The binder covers a largely hydrophobic surface of a TatD family hydrolase from Pseudomonas, formed by exposed strands, a neighbouring helix and the loops around them.

Target sequence: MLVDSHCHLDRLDLAQHDGSLDAALNAARGRGVGHFLCIGVSADNASAVKALAERYADVDCSVGIHPLDVKPGEMPPLDWLLKELDHPRVVAIGETGLDYHYEPEAAELQQASFRLHLEAASVTGKPVIIHTRGARRYIEPSA

Starting 86-residue minibinder: MDYLAVIVIDEDGKEMYGVAYYDAESGEIVPNEGENYVLIKSKEVAEDVKRIFEEVFGKEFSFELTSFYDEEEDTIIYKIPIRKKQ

Predicted complex (target, then binder):
């Protein structure tokens, strides 16, 4: 069984599927995808990823603010994040992290947001999905 | 296989996972069975991730920032191991 563990279903270009999310998901299921994890990236899309997870039994989601989506003066409070995470289909906190490659001038803002998400993890015990720009995923054999 | 860098914290803040994937059958984040590292090309980013993690969860979580030279990319890669403290 294949798993799509990092997808943005709320942002799909549906032109190749006649404008239908159902058709796009069915095409992926036809290729053997058995479950989807829809990744939240902003305060604006939190309700959308939750709605997708509620609509489809094989979709779960995360809630978080991507480091490149953090806006000056518009950091949500911890209470907002904790409320959004209080949902059975929100299985992870993220996407969050640090990206100094594209927005190096926003480092302090990104750090404040990353801290906020880690504080939410400390309270909820939910796993955190961390974005690190330019890093290769590298898994060494056990030594 | 596409991996997500995942930090999993239990109720007591004592267990961590590095690189993992979502297991659709159980609905859980599953650790990769190899060594678990967050790999970062920027030393500044790596140091800030380590610092902020320690500030939130405390220094009792044991990890070190290490690095290696990646010959294919001609660059230094920094590693943050995510593991349960013994």

All structures and binding effects here are computed and await experimental confirmation. Each step edits the running best, initially the starting design.

Against the running best, binder edits I9->V, V45->I and E55->H produce much looser predicted binding. Beforehand, strand residue I9 grazes target G125, while on the binder's helix V45 rests against target L98 and Y100 and E55 forms a salt bridge with target R115. The variant has no reliable pose. Losing the charge pair may contribute, but no edit is isolated.

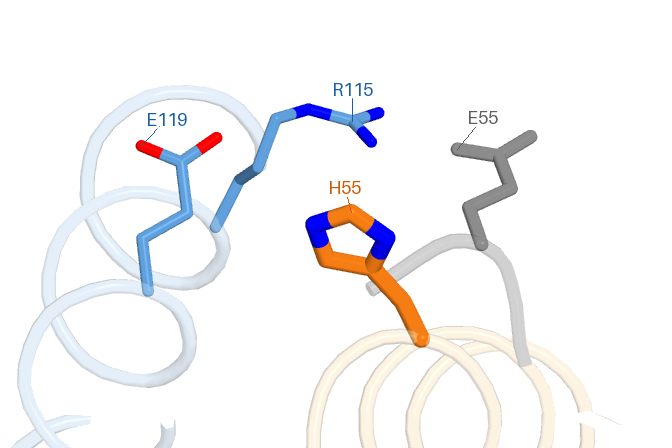
E55->H near target R115 and E119, overlaid on the earlier pose, with the old side chain gray, the new one orange and target residues blue. These views use one predicted model apiece and draw its polar contacts as dashes; the discussion ignores those that don't recur across predictions.

Introducing V45->F, E55->V and D70->E into the binder greatly lowers its predicted affinity, leaving its placement uncertain. Phenylalanine adds bulk where valine meets target L98 and Y100, and valine at 55 cannot pair with target R115. Binder strand residue D70 only brushes target R136, making it a less likely cause.

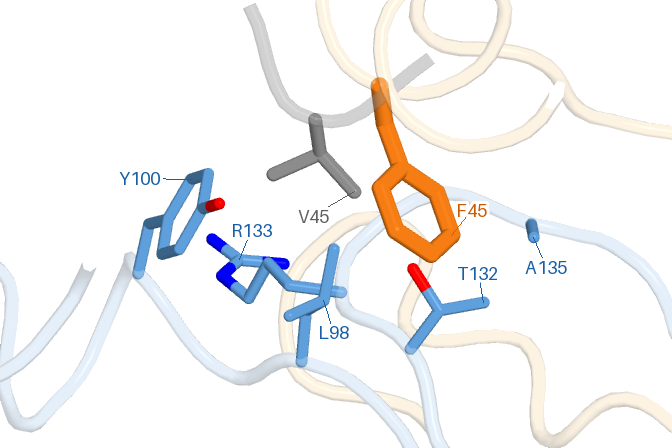
V45->F among target L98, Y100 and T132.

If the binder acquires E33->A, K41->L and F57->N, the modelled complex is far less stable and has no dependable pose. Binder loop residues E33 and K41 have little or no target contact, whereas helix residue F57 lies against target L118 and S122. Replacing that ring with a small polar amide plausibly does the most harm.

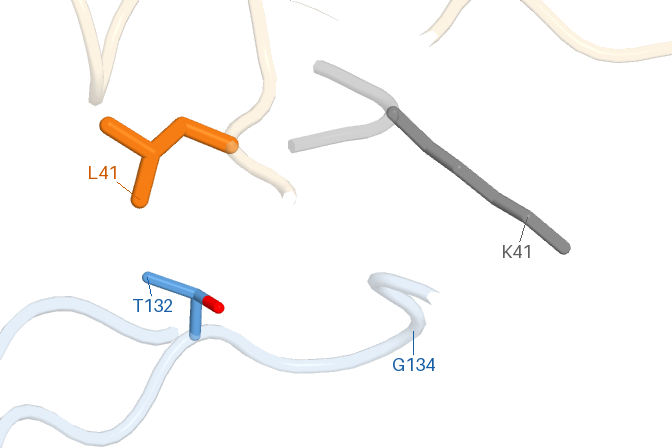
K41->L overlaid on the earlier pose, near target T132 and G134.

Predicted affinity for the E25->D, L39->M, K41->E variant stays about the same, and the edits are not kept. In a shifted pose, binder strand position 39 trades target R136 and Y138 for R137, E41 reaches target G134, and loop position 25 remains unengaged.

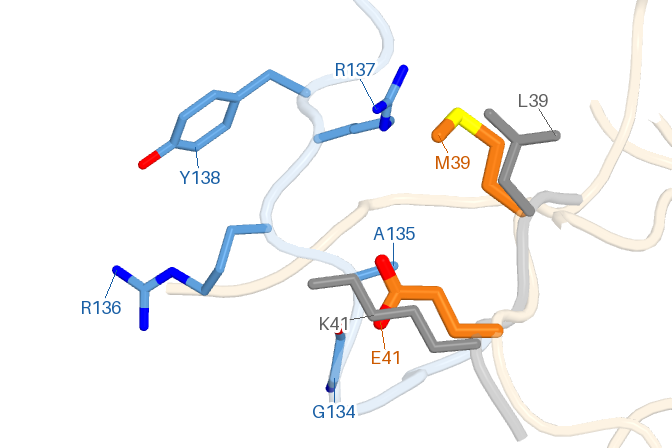
L39->M and K41->E beside target G134, R136, R137 and Y138.

N32->D with E55->L is flagged for a large predicted affinity loss, with no trustworthy pose. Binder loop residue N32 has no stable target contact, so the likelier cause is leucine's inability to form the salt bridge with target R115.

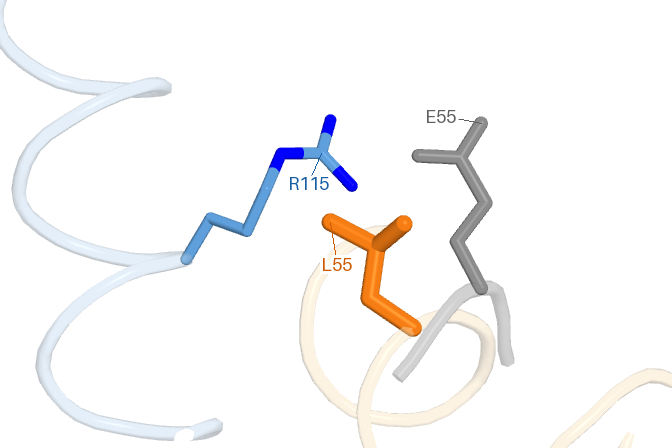
E55->L overlaid on the earlier pose, beside target R115.

Relative to the running best, E35->V and E44->R give roughly equivalent predicted binding and are set aside. The pose shifts, and binder loop position 35 loses both a backbone hydrogen bond and a like-charge approach to target E140, effects that may cancel. Binder helix position 44 leans on target Y100 with either charge.

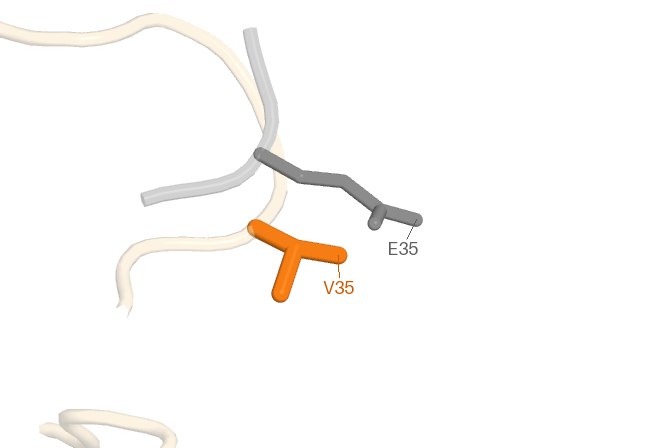
E35->V, with the old binder overlaid on the new pose and no target residue close enough to draw.

Introducing G34->N and R51->F lowers predicted affinity. Binder loop position 34 loses its light touch on target E140 and S142. Helix residue R51 hydrogen-bonds to target Q111, despite the like charge of target R115 nearby, whereas F51 meets target Y100, A135 and R136 in a different pose. The loss could stem from either edit or from this rearrangement.

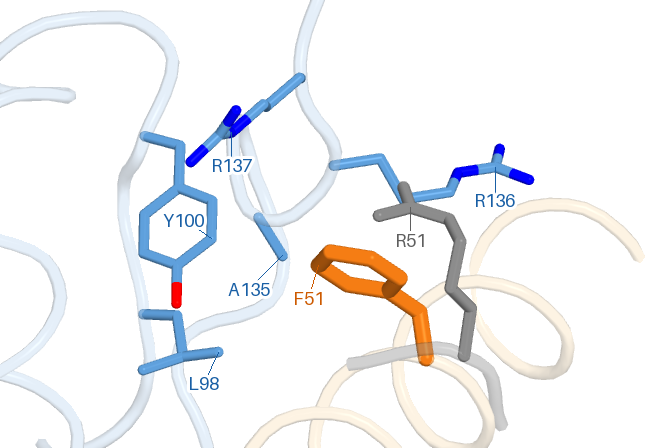
R51->F near target Y100, A135 and R136, with the old binder overlaid on the new pose.

With E55->K and V56->I in the binder, the complex is predicted to be less stable, and its pose is unresolved. Lysine puts a positive charge where glutamate paired with target R115, suggesting repulsion. Isoleucine also enlarges the helix side chain that sits against target L118 and E119.

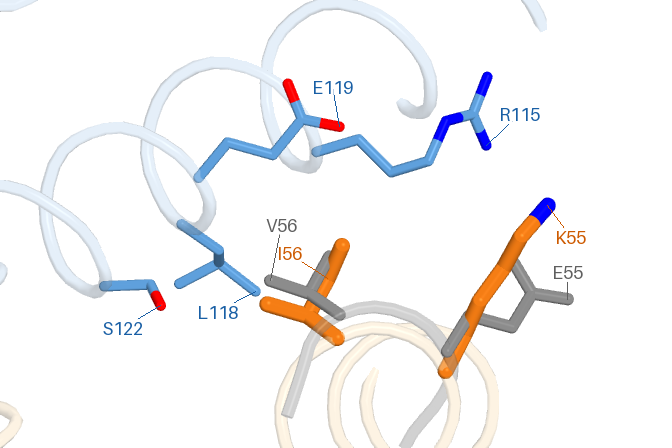
V56->I and E55->K facing target R115, L118 and E119.

Computed affinity for the Y22->F, N32->I variant is essentially unchanged, so the running best stands. Without its hydroxyl, binder strand position 22 loses a hydrogen bond to target D60 but still contacts target H35 and L37. As the pose shifts, the previously free loop position 32 meets target Y138, with no net benefit.

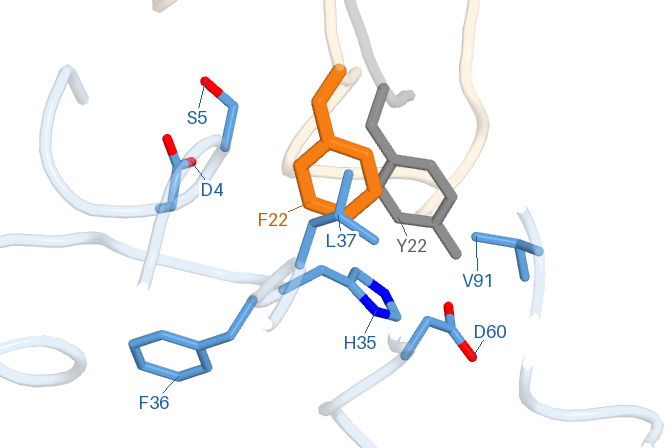
Y22->F near target H35, L37 and D60.

The prediction for I40->V with V45->F flags an affinity loss. The shortened binder strand residue 40 leaves target T132 and only skims A135. F45 retains target L98 and Y100 and adds T132, but the pose shifts and binder V49 loses target L98. The ring may be displacing its neighbours, although the shorter residue 40 could also be responsible.

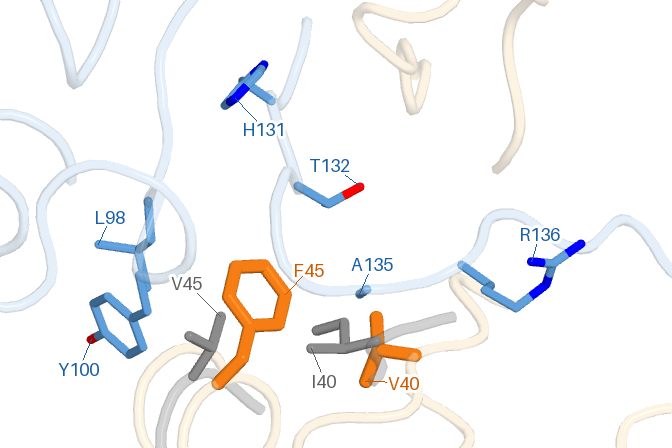
V45->F and I40->V around target L98, Y100, T132 and A135.

Binder loop edits L4->H and E25->L produce predicted binding on a par with the running best and are not retained. Position 4 exchanges hydrophobic contact with target I129 for packing and a hydrogen bond with target H6, while L25 finds target M1. The shifted pose also brings binder V19 to target R137 and binder Y37 to target Y138, yet the added contacts bring no clear gain.

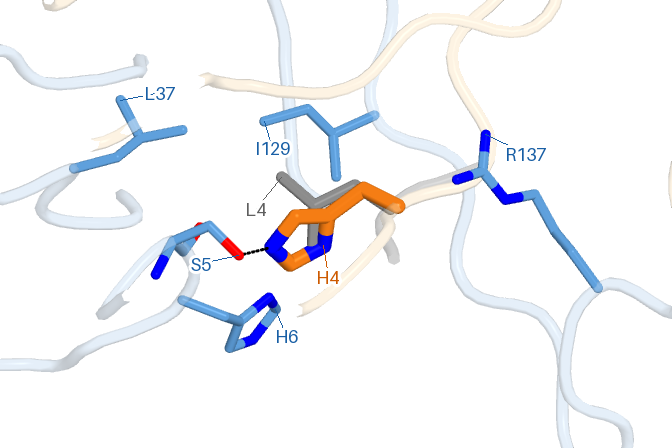
L4->H near target H6 and I129.

Introducing Y22->F, A24->I and S42->D raises predicted affinity, and this variant becomes the running best. Binder A24 only grazes target M1, V3 and H35, whereas the larger isoleucine packs against M1 and V3. In the shifted pose, F22 keeps target H35 but loses L37 and D60, and binder loop residue D42 reaches target G134. Since Y22->F was neutral in an earlier pairing, better hydrophobic filling at 24 is a plausible, unproven explanation.

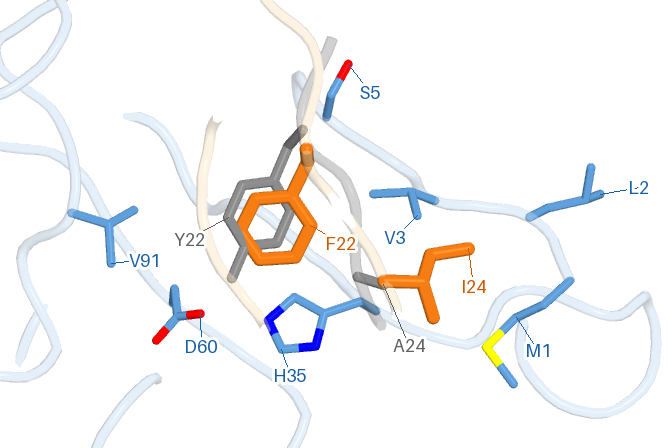
Y22->F and A24->I near target M1, V3 and H35.

Should the binder helix acquire D48->K and F57->L, the complex is expected to be much less stable, and no credible pose emerges. D48 hydrogen-bonds to target Y100 and Q111, an arrangement that the longer, positive lysine is unlikely to reproduce. Leucine remains hydrophobic but offers target L118 and S122 less surface than F57. Either edit could be responsible.

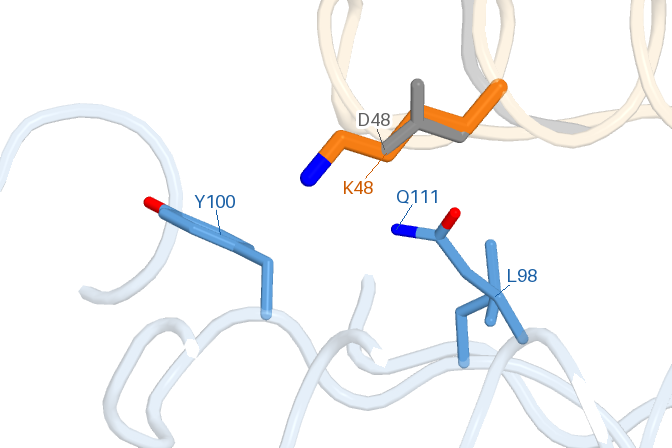
D48->K beside target L98, Y100 and Q111.

Predicted affinity for the E28->N, P81->I variant goes up, and both edits are carried forward. Neither binder strand position holds a target contact before or after, so any effect is presumably indirect, perhaps because isoleucine suits a strand better than proline. The pose shifts, giving binder I9 a backbone hydrogen bond to target T132 and taking binder E44 off target Y100.

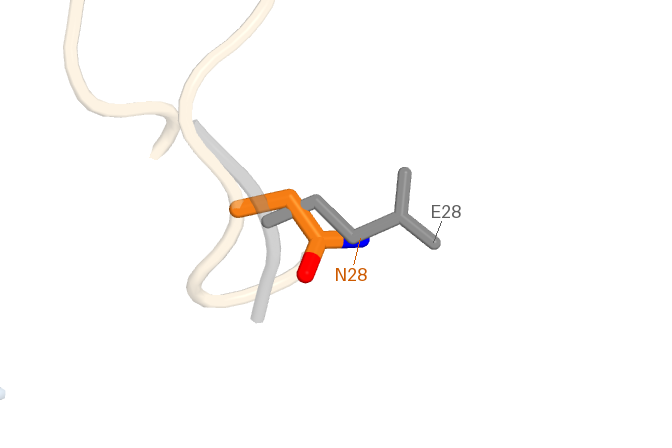
E28->N, with no target residue close enough to draw.

V19->S with D42->S is flagged for a predicted affinity gain and yields the new running best. Binder loop position 19 stays unengaged, and the restored S42 merely brushes target G134, where aspartate had packed. Elsewhere, binder I7 gains target I129, F22 gains target F36, and I24 gains a backbone hydrogen bond to target H35, while binder F53 loses target I130. The edited residues' own contacts do not explain the gain.

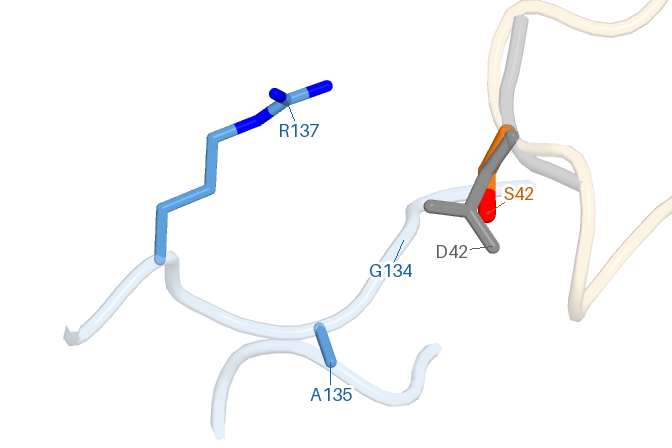
D42->S near target G134, A135 and R137.

Compared with the running best, E15->R and S42->H produce similar predicted binding and are not adopted. In the binder's loops, the previously free position 15 now just reaches target D4, and H42 covers target R133 and G134. These peripheral contacts appear to add little.

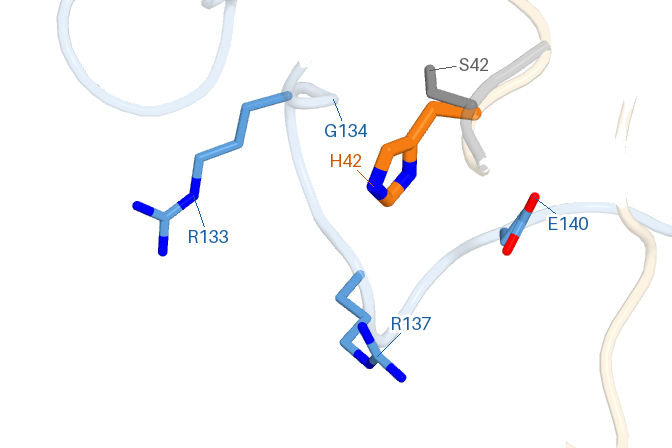
S42->H beside target R133 and G134.

Introducing I24->F and R51->Y leaves predicted affinity about where it was, so neither is kept. Binder F24 preserves backbone hydrogen bonds to target G34 and H35 but loses packing with target M1. Binder Y51 gives up both the hydrogen bond to target Q111 and the like-charge approach to R115, which may offset each other.

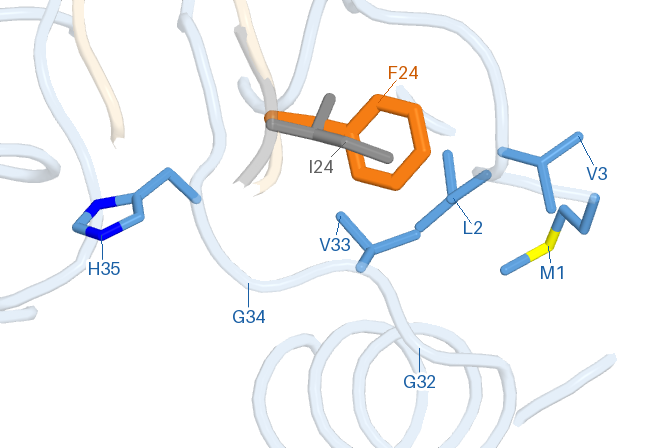
I24->F near target M1, G34 and H35.

The overall best design carries V19->S, Y22->F, A24->I, E28->N and P81->I. It has a confidently modelled interface and far better predicted binding than the start.

Final sequence: MDYLAVIVIDEDGKEMYGSAYFDIESGNIVPNEGENYVLIKSKEVAEDVKRIFEEVFGKEFSFELTSFYDEEEDTIIYKIIIRKKQ

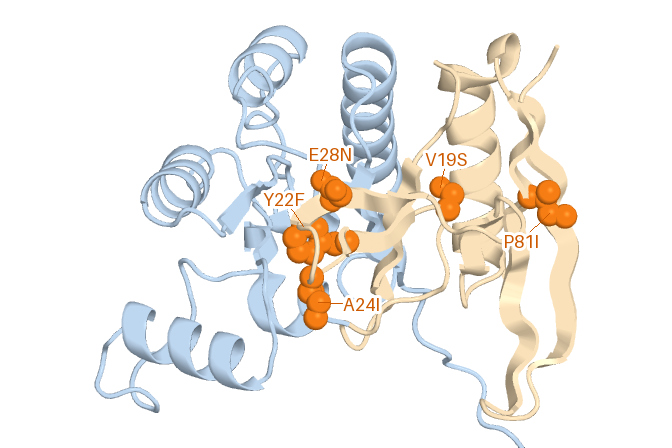
The final complex, with the target pale blue, the binder pale orange and side chains that differ from the start as orange spheres.

The predictions favor a binder that pairs its backbone with the target's exposed strand and lays a helix alongside. Binder A5, I7 and I9 hydrogen-bond through the backbone to target V128 and I130, with aliphatic side chains from positions 5 to 9 covering target P127, I129 and I130. Binder F22 and I24 extend the interface over target M1 and G34 to L37, where a ring without a hydroxyl suffices at 22 and a sizeable hydrophobic residue suits 24.

On the binder helix, the predictions favor compact V45 against target L98 and Y100, hydrophobic V49, I52, F53 and V56 along target F114 and L118, and aromatic F57 by target L118 and S122. Acidic D48 serves target Y100 and Q111, and E55 pairs with target R115. Although edits were only tested in combination, the results argue against removing or reversing these negative charges, enlarging residue 45 or shrinking residue 57. Extra contacts in peripheral loops do not reliably improve predicted binding.